# Substitutions at the interface of a nanobody and a phage-related protein

The target was a phage-related protein, or possibly one domain of it, with this sequence: MHTIYFYKDKNGNEPVLDYMRELASQKSKDSRIKLNKLNDYIELLSQHGTRAGEPYMKHLEDEIWELRPLRNRILFIAWLDGSFVLLHHFVKKTQKTPSREIEKAKRELKDLKERGVSDEE

The binder was a nanobody, which began as: QVQLVESGGGLVQPGGSLRLSCAASGRIFMINSINWVRQPPGKGLEWVSGILFRWDLKTYADSVEGRFTIIRDNDKKMVYLQMTSLKTEDTAVYYCARTGGDGIEYDYEGQGTQVTVSS

In silico complex, binder last:
Amino acid sequence: MHTIYFYKDKNGNEPVLDYMRELASQKSKDSRIKLNKLNDYIELLSQHGTRAGEPYMKHLEDEIWELRPLRNRILFIAWLDGSFVLLHHFVKKTQKTPSREIEKAKRELKDLKERGVSDEE
Amino acid sequence: QVQLVESGGGLVQPGGSLRLSCAASGRIFMINSINWVRQPPGKGLEWVSGILFRWDLKTYADSVEGRFTIIRDNDKKMVYLQMTSLKTEDTAVYYCARTGGDGIEYDYEGQGTQVTVSS
Repeated sequence: MHTIYFYKDKNGNEPVLDYMRELASQKSKDSRIKLNKLNDYIELLSQHGTRAGEPYMKHLEDEIWELRPLRNRILFIAWLDGSFVLLHHFVKKTQKTPSREIEKAKRELKDLKERGVSDEE
Repeated sequence: QVQLVESGGGLVQPGGSLRLSCAASGRIFMINSINWVRQPPGKGLEWVSGILFRWDLKTYADSVEGRFTIIRDNDKKMVYLQMTSLKTEDTAVYYCARTGGDGIEYDYEGQGTQVTVSS
């Protein structure tokens, strides 16, 4: 069992959790299906880590992985003590993950490392 | 395996209240979510409410929001649907279900519980 964290930026926004809350507040069947599938993939990550493999998740580059629920993509990284941090989501429009999303994830990881290192030891 | 069994249905007048129960047996930690779905007379299955256990994130259909409340009791391995301000259009067989493997359909194994709202 792996702990799952949501990345929280400097302003307190949690991109993935906020997206899940948005889906939950929408009344369409489509939003409900998206939310259910997203949650199932997060639970697979919690239960199996990256060993669940494709089609559920895929390594991209360096520390960056992606969950692949339906047409949504959730970029995530392995973190301390066998945990994972979900960084942000985007909607798949092409077969390859856009480099801008990977670069954003690298910035989120850098921010996480800087602020996590600043915690009281 | 996990089995979900519904109870608590009955005959009520419009404006009345009922609380439906969903008893879970087996390995409940294998369940990520529970949903209430209903089948009105002569109609297909209609989603009512759901809960994602890890995040305690609750969802409601427009037709029931503000009137129905989904409630979880982990200690008793129970999920409830508290229904208030019941209307005749709430008449249906209610099922407690998991999301299916495809993420679109609902898996239920119980017989459902009949709710009838009439004067």

The site was largely helical. The target's M20, A24 and L35 formed a nonpolar patch with its strand residues I4 and F6, while R32, N36, N39 and E43 offered polar partners. Numbering is sequential along each chain and follows no antibody scheme.

Each reported effect rests on a model's assessment of a predicted interface, so neither structures nor outcomes were measured. Each step altered the incumbent, the best design so far, and was compared with it.

## The polar helix face and neighbouring strand

Step 1 combined N32→Y and R54→Y. Both binder residues had rested against target E43, and R54 had also made a salt bridge to it and a hydrogen bond to target S46. Computed binding went down sharply, and the complex could not be modelled reliably. Lost charge pairing or added aromatic bulk may have been responsible.

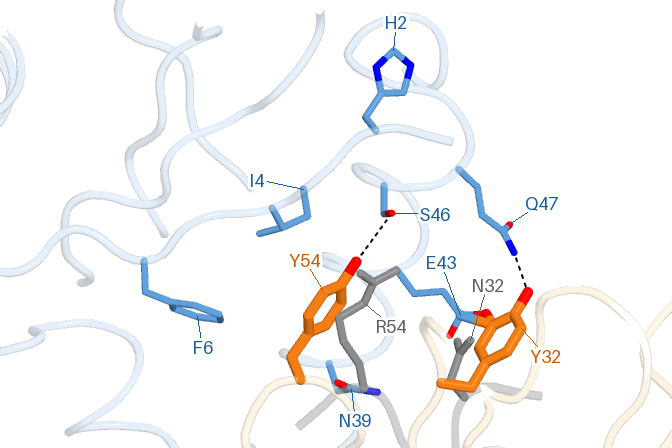
R54→Y and N32→Y are shown near target E43 and S46, with old side chains gray, new ones orange and target residues blue. Each close-up shows one of several predicted models, with close polar atoms joined by dashes; only those that persist from model to model count as bonds in the text.

Step 2 paired R54→S with W55→V, replacing the same arginine and a tryptophan that lay against target I4, F6 and M20 and hydrogen-bonded to N39. Computed binding fell steeply, leaving no dependable pose. The shorter side chains probably could not reach those partners.

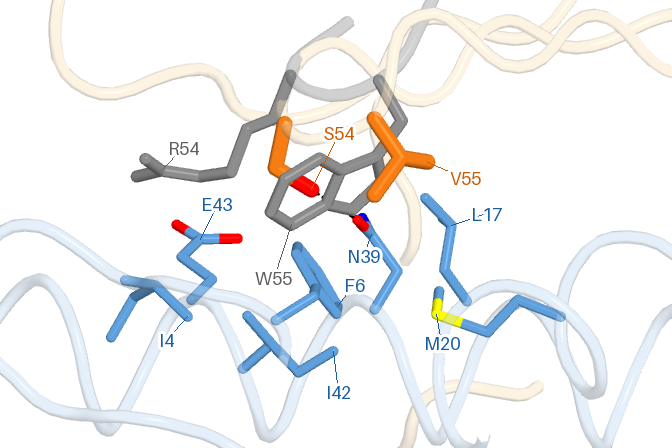
W55→V and R54→S are shown with target I4, F6, M20 and E43.

In step 3, L52→V shortened a leucine touching target L35 and N39, while Y106→F altered a tyrosine hydrogen-bonded to target R32. Computed binding went down. The binder's placement was uncertain, and neither substitution could be singled out.

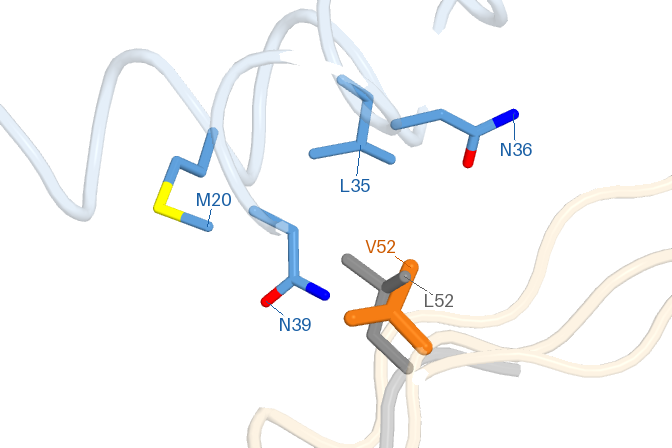
L52→V is shown beside target L35 and N39.

Step 4 made T99→D alone, where the threonine had leaned on target N36. This lowered computed binding and gave no trustworthy pose. A carboxylate may have been costly to shield from water there.

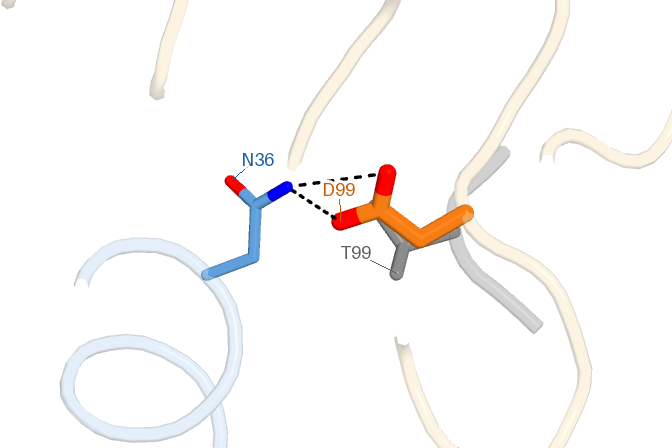
T99→D is shown beside target N36.

Step 5 joined L52→I, at the contact with target L35 and N39, to R54→S, at the bonds with target E43 and S46. Computed binding dropped, and the starting design remained the incumbent. The pose was unresolved, but serine could not have kept the salt bridge.

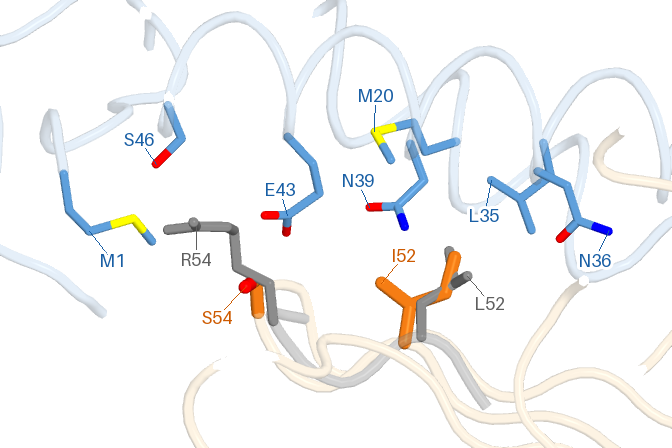
L52→I and R54→S are shown with target L35, N39, E43 and S46.

## The nonpolar patch and its borders

Step 6 introduced L57→I and I104→D. The leucine had touched target M20, A24 and L35, and the isoleucine target I33. Computed binding went up, and both substitutions were carried forward. Binder I57 retained target M20, while D104 met target K29 and I33. Binder G103 gained a backbone hydrogen bond to target N36, and R54 lost its packing against target E43 but kept the salt bridge. An acid near a lysine plausibly helped, although neither substitution was tested alone.

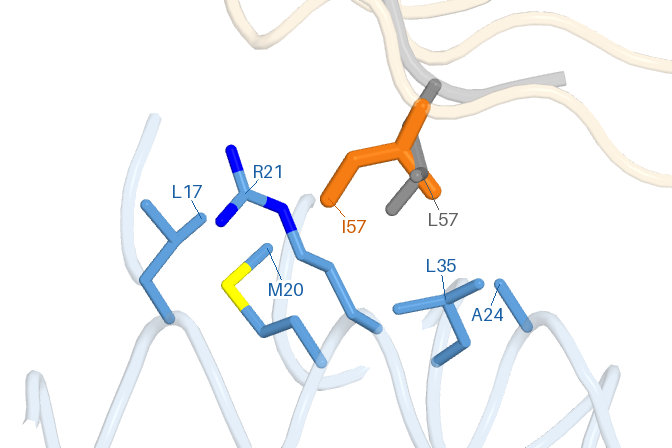
L57→I is shown with target M20, A24 and L35.

Step 7 made S33→T and E105→T, at binder positions lacking persistent target contacts. Computed binding rose, making this variant the incumbent. Binder T33 only grazed target N39, T105 had no stable partner, and W55 lost contact with target M20. These contacts did not explain the gain.

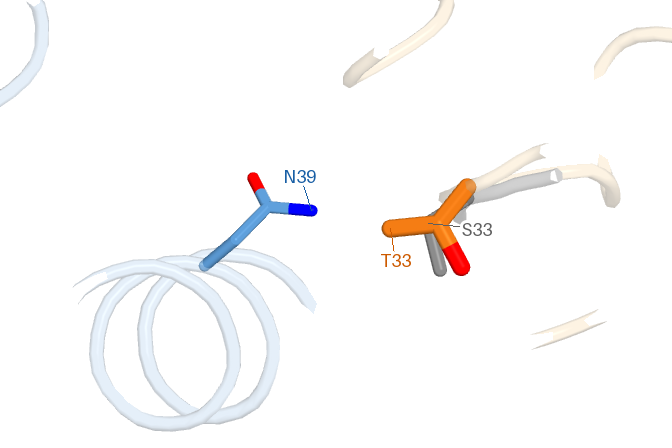
S33→T is shown beside target N39.

In step 8, K58→P replaced a lysine that just brushed target A24. Computed binding was essentially unchanged, and the incumbent stayed. Proline kept that marginal contact and binder M30 reached target Q47, but binder G103 lost its bond to N36 and D104 its packing on I33. Gains and losses may have cancelled.

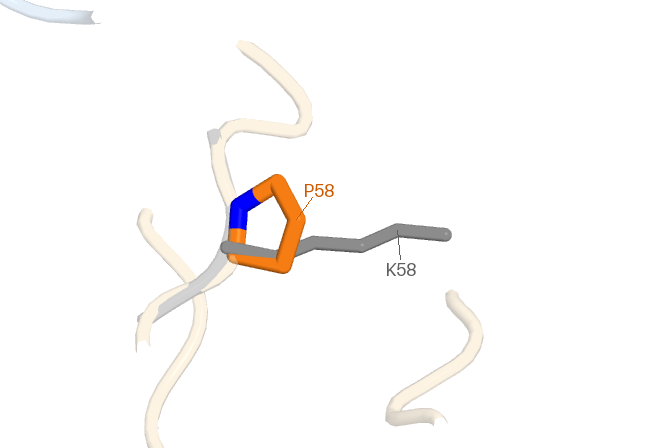
K58→P is shown with no target residue near enough to draw.

Step 9 made L52→I alone, at the contact with target L35 and N39. Computed binding held level, and the substitution was not retained. Isoleucine kept both partners, which pointed to R54→S as the liability in step 5, although the background had since changed.

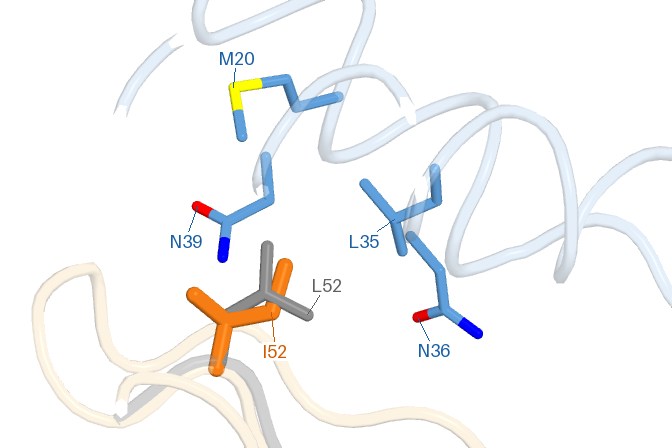
L52→I is shown with target L35 and N39.

## The basic edge around target K27 and R32

Step 10 combined T99→E and Y106→S, whose original side chains had engaged target N36 and R32, respectively. A large fall in computed binding followed. Neither replacement held a lasting contact, and binder G103 and D104 lost their links to target N36 and I33. Together with step 4, this suggested that acids suited position 99 poorly, though the serine may have contributed.

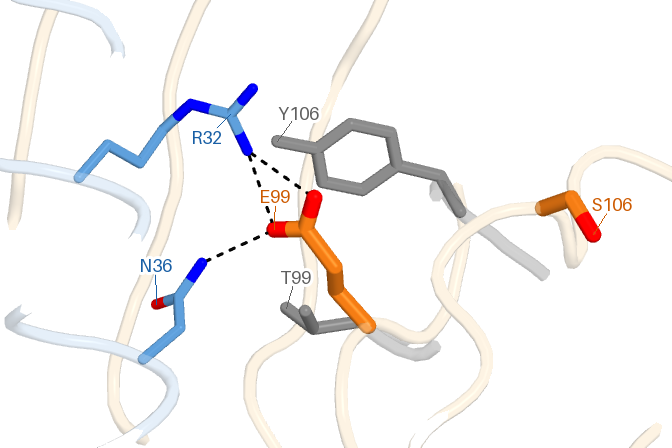
T99→E and Y106→S are shown with target R32 and N36.

Step 11 made T59→D and Y106→L, replacing a threonine against target A24 and the tyrosine bonded to target R32. Computed binding went far down. Binder L106 found no steady partner, yet D59 kept A24 and formed a salt bridge with target K27. Binder Y60 also gained a backbone hydrogen bond to K27, and W55 regained target M20. The added contacts evidently did not offset the cost, whose source remained unclear.

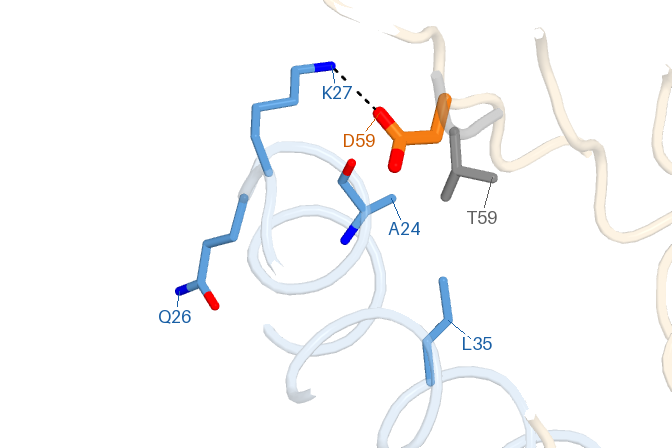
T59→D is shown with target A24 and K27.

## The surface around target F6

Step 12 paired L52→V with W55→G. The leucine had touched target L35 and N39, while the tryptophan covered target I4, F6 and I42 and hydrogen-bonded to N39. Computed binding stayed about the same, and the incumbent was kept. Valine preserved the leucine's contacts, and glycine made a backbone hydrogen bond to target E121. Binder R54 now lay against target F6 and I42, and binder N32 bonded to N39, so neighbours apparently compensated for the missing ring.

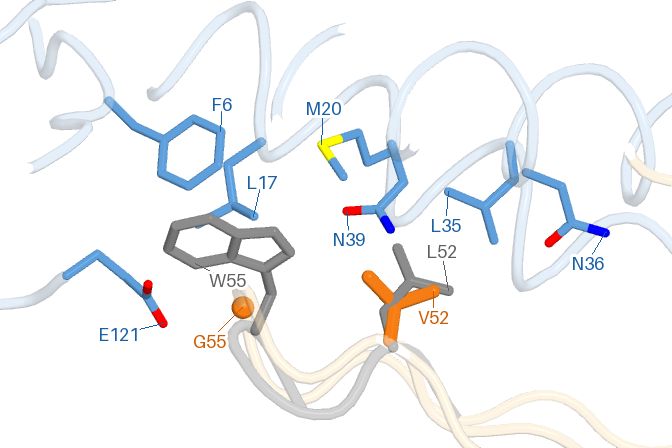
W55→G and L52→V are shown with target F6, L35, N39 and E121.

In step 13, W55→F altered the same tryptophan, and G100→N a glycine without a regular target partner. Computed binding went down markedly. Binder F55 touched target F6, M20 and I42 but lacked the I4 contact and N39 bond, while N100 only skimmed target D40. Phenylalanine's ring cannot donate that hydrogen bond, though losing glycine's flexibility may also have mattered.

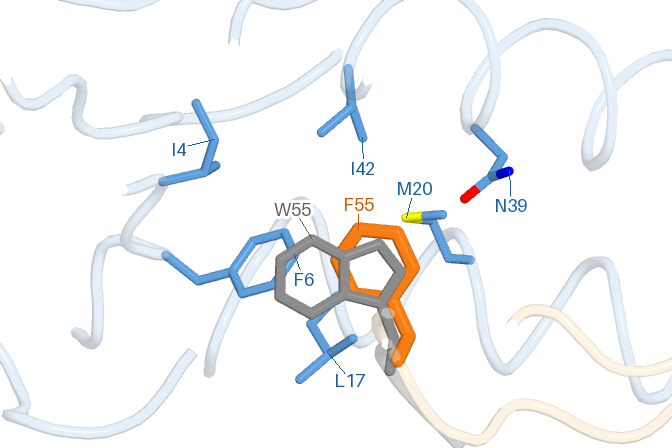
W55→F is shown with target I4, F6, M20, N39 and I42.

Step 14 combined W55→F with N32→R, replacing an asparagine that rested on target E43. The drop in computed binding was again large. Binder R32 formed a salt bridge with target D40 and binder F53 met E43, but F55 touched only target F6 and M20. Phenylalanine was the shared suspect in these two steps, although it was never isolated.

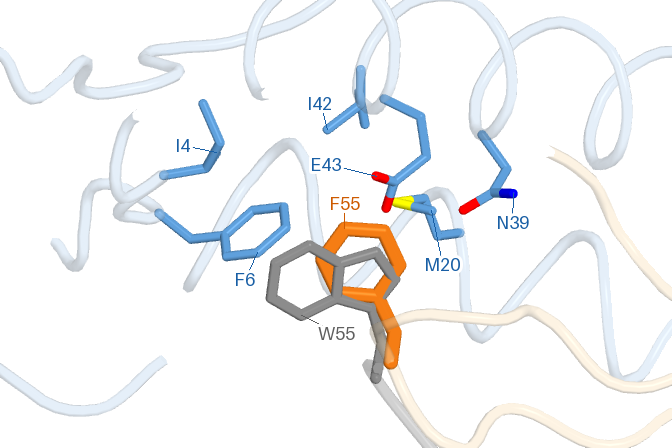
W55→F is shown with target F6, M20, N39 and E43.

Step 15 made W55→L and I57→K, changing the tryptophan over target F6 and an isoleucine against target M20 and R21. Computed binding fell heavily, and no reliable arrangement emerged. Leucine may have covered the surface poorly, or lysine may have been repelled by R21.

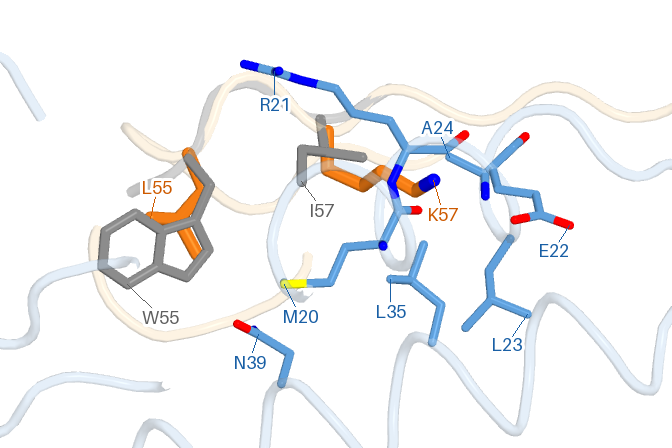
W55→L and I57→K are shown laid onto the earlier design's pose, near target M20, R21 and N39.

## The contact with target R32

Step 16 made Y106→M, replacing the tyrosine hydrogen-bonded to target R32. Computed binding went up, and the substitution was kept. Methionine made only glancing contact with R32, so that bond appeared dispensable. The contacts did not explain the gain, and the earlier losses with phenylalanine, serine and leucine here each involved a second substitution.

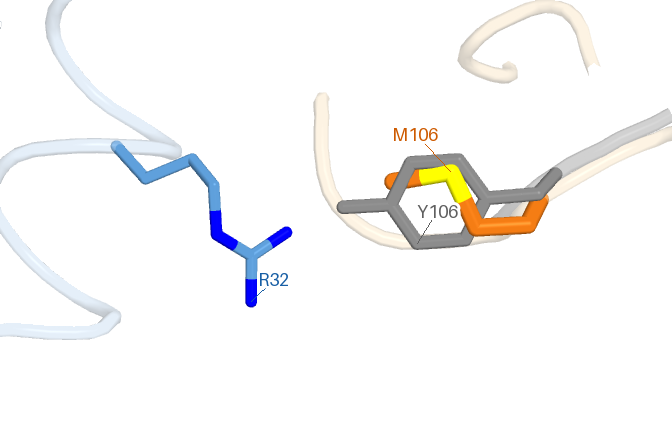
Y106→M is shown beside target R32.

## The interface as a whole

The best design carried S33→T, L57→I, I104→D, E105→T and Y106→M, and its computed binding stood far above that of the start. Its sequence was: QVQLVESGGGLVQPGGSLRLSCAASGRIFMINTINWVRQPPGKGLEWVSGILFRWDIKTYADSVEGRFTIIRDNDKKMVYLQMTSLKTEDTAVYYCARTGGDGDTMDYEGQGTQVTVSS

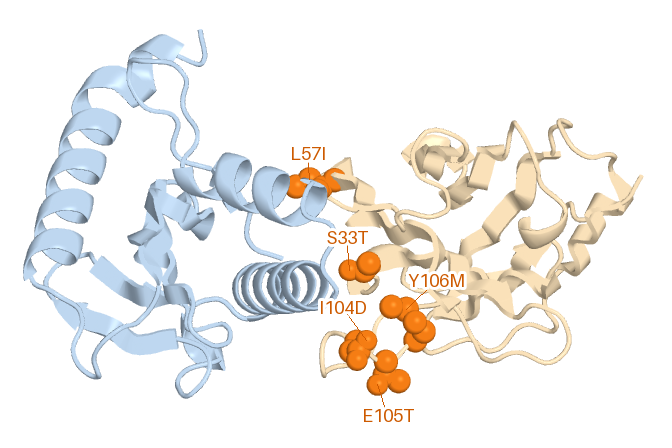
The final complex is shown with the target pale blue, the binder pale orange and side chains differing from the start as orange spheres.

In this confidently modelled interface, the predictions favored nonpolar side chains over the nonpolar patch: leucine or isoleucine at binder position 52 against target L35, isoleucine at 57 against M20, and tryptophan at 55, covering I4 and F6 while bonding to N39. They also favored complementary charges, with binder R54, E65 and D104 facing target E43, K27 and K29, respectively. Among the small neutral residues, binder N32 engaged target N39, D40 and E43, while T59 and T99 met target A24 and N36. Binder G101 and G103 made backbone hydrogen bonds to target K37 and N36. At target R32, binder W47 supplied packing, and methionine was preferred to tyrosine at 106.

The predictions disfavored an acid at binder position 99 and, on the evidence of paired substitutions, losing R54 or placing bulky residues at 32. Variants with phenylalanine, leucine or valine at 55 also fared poorly, whereas glycine was tolerated when neighbouring residues made new contacts.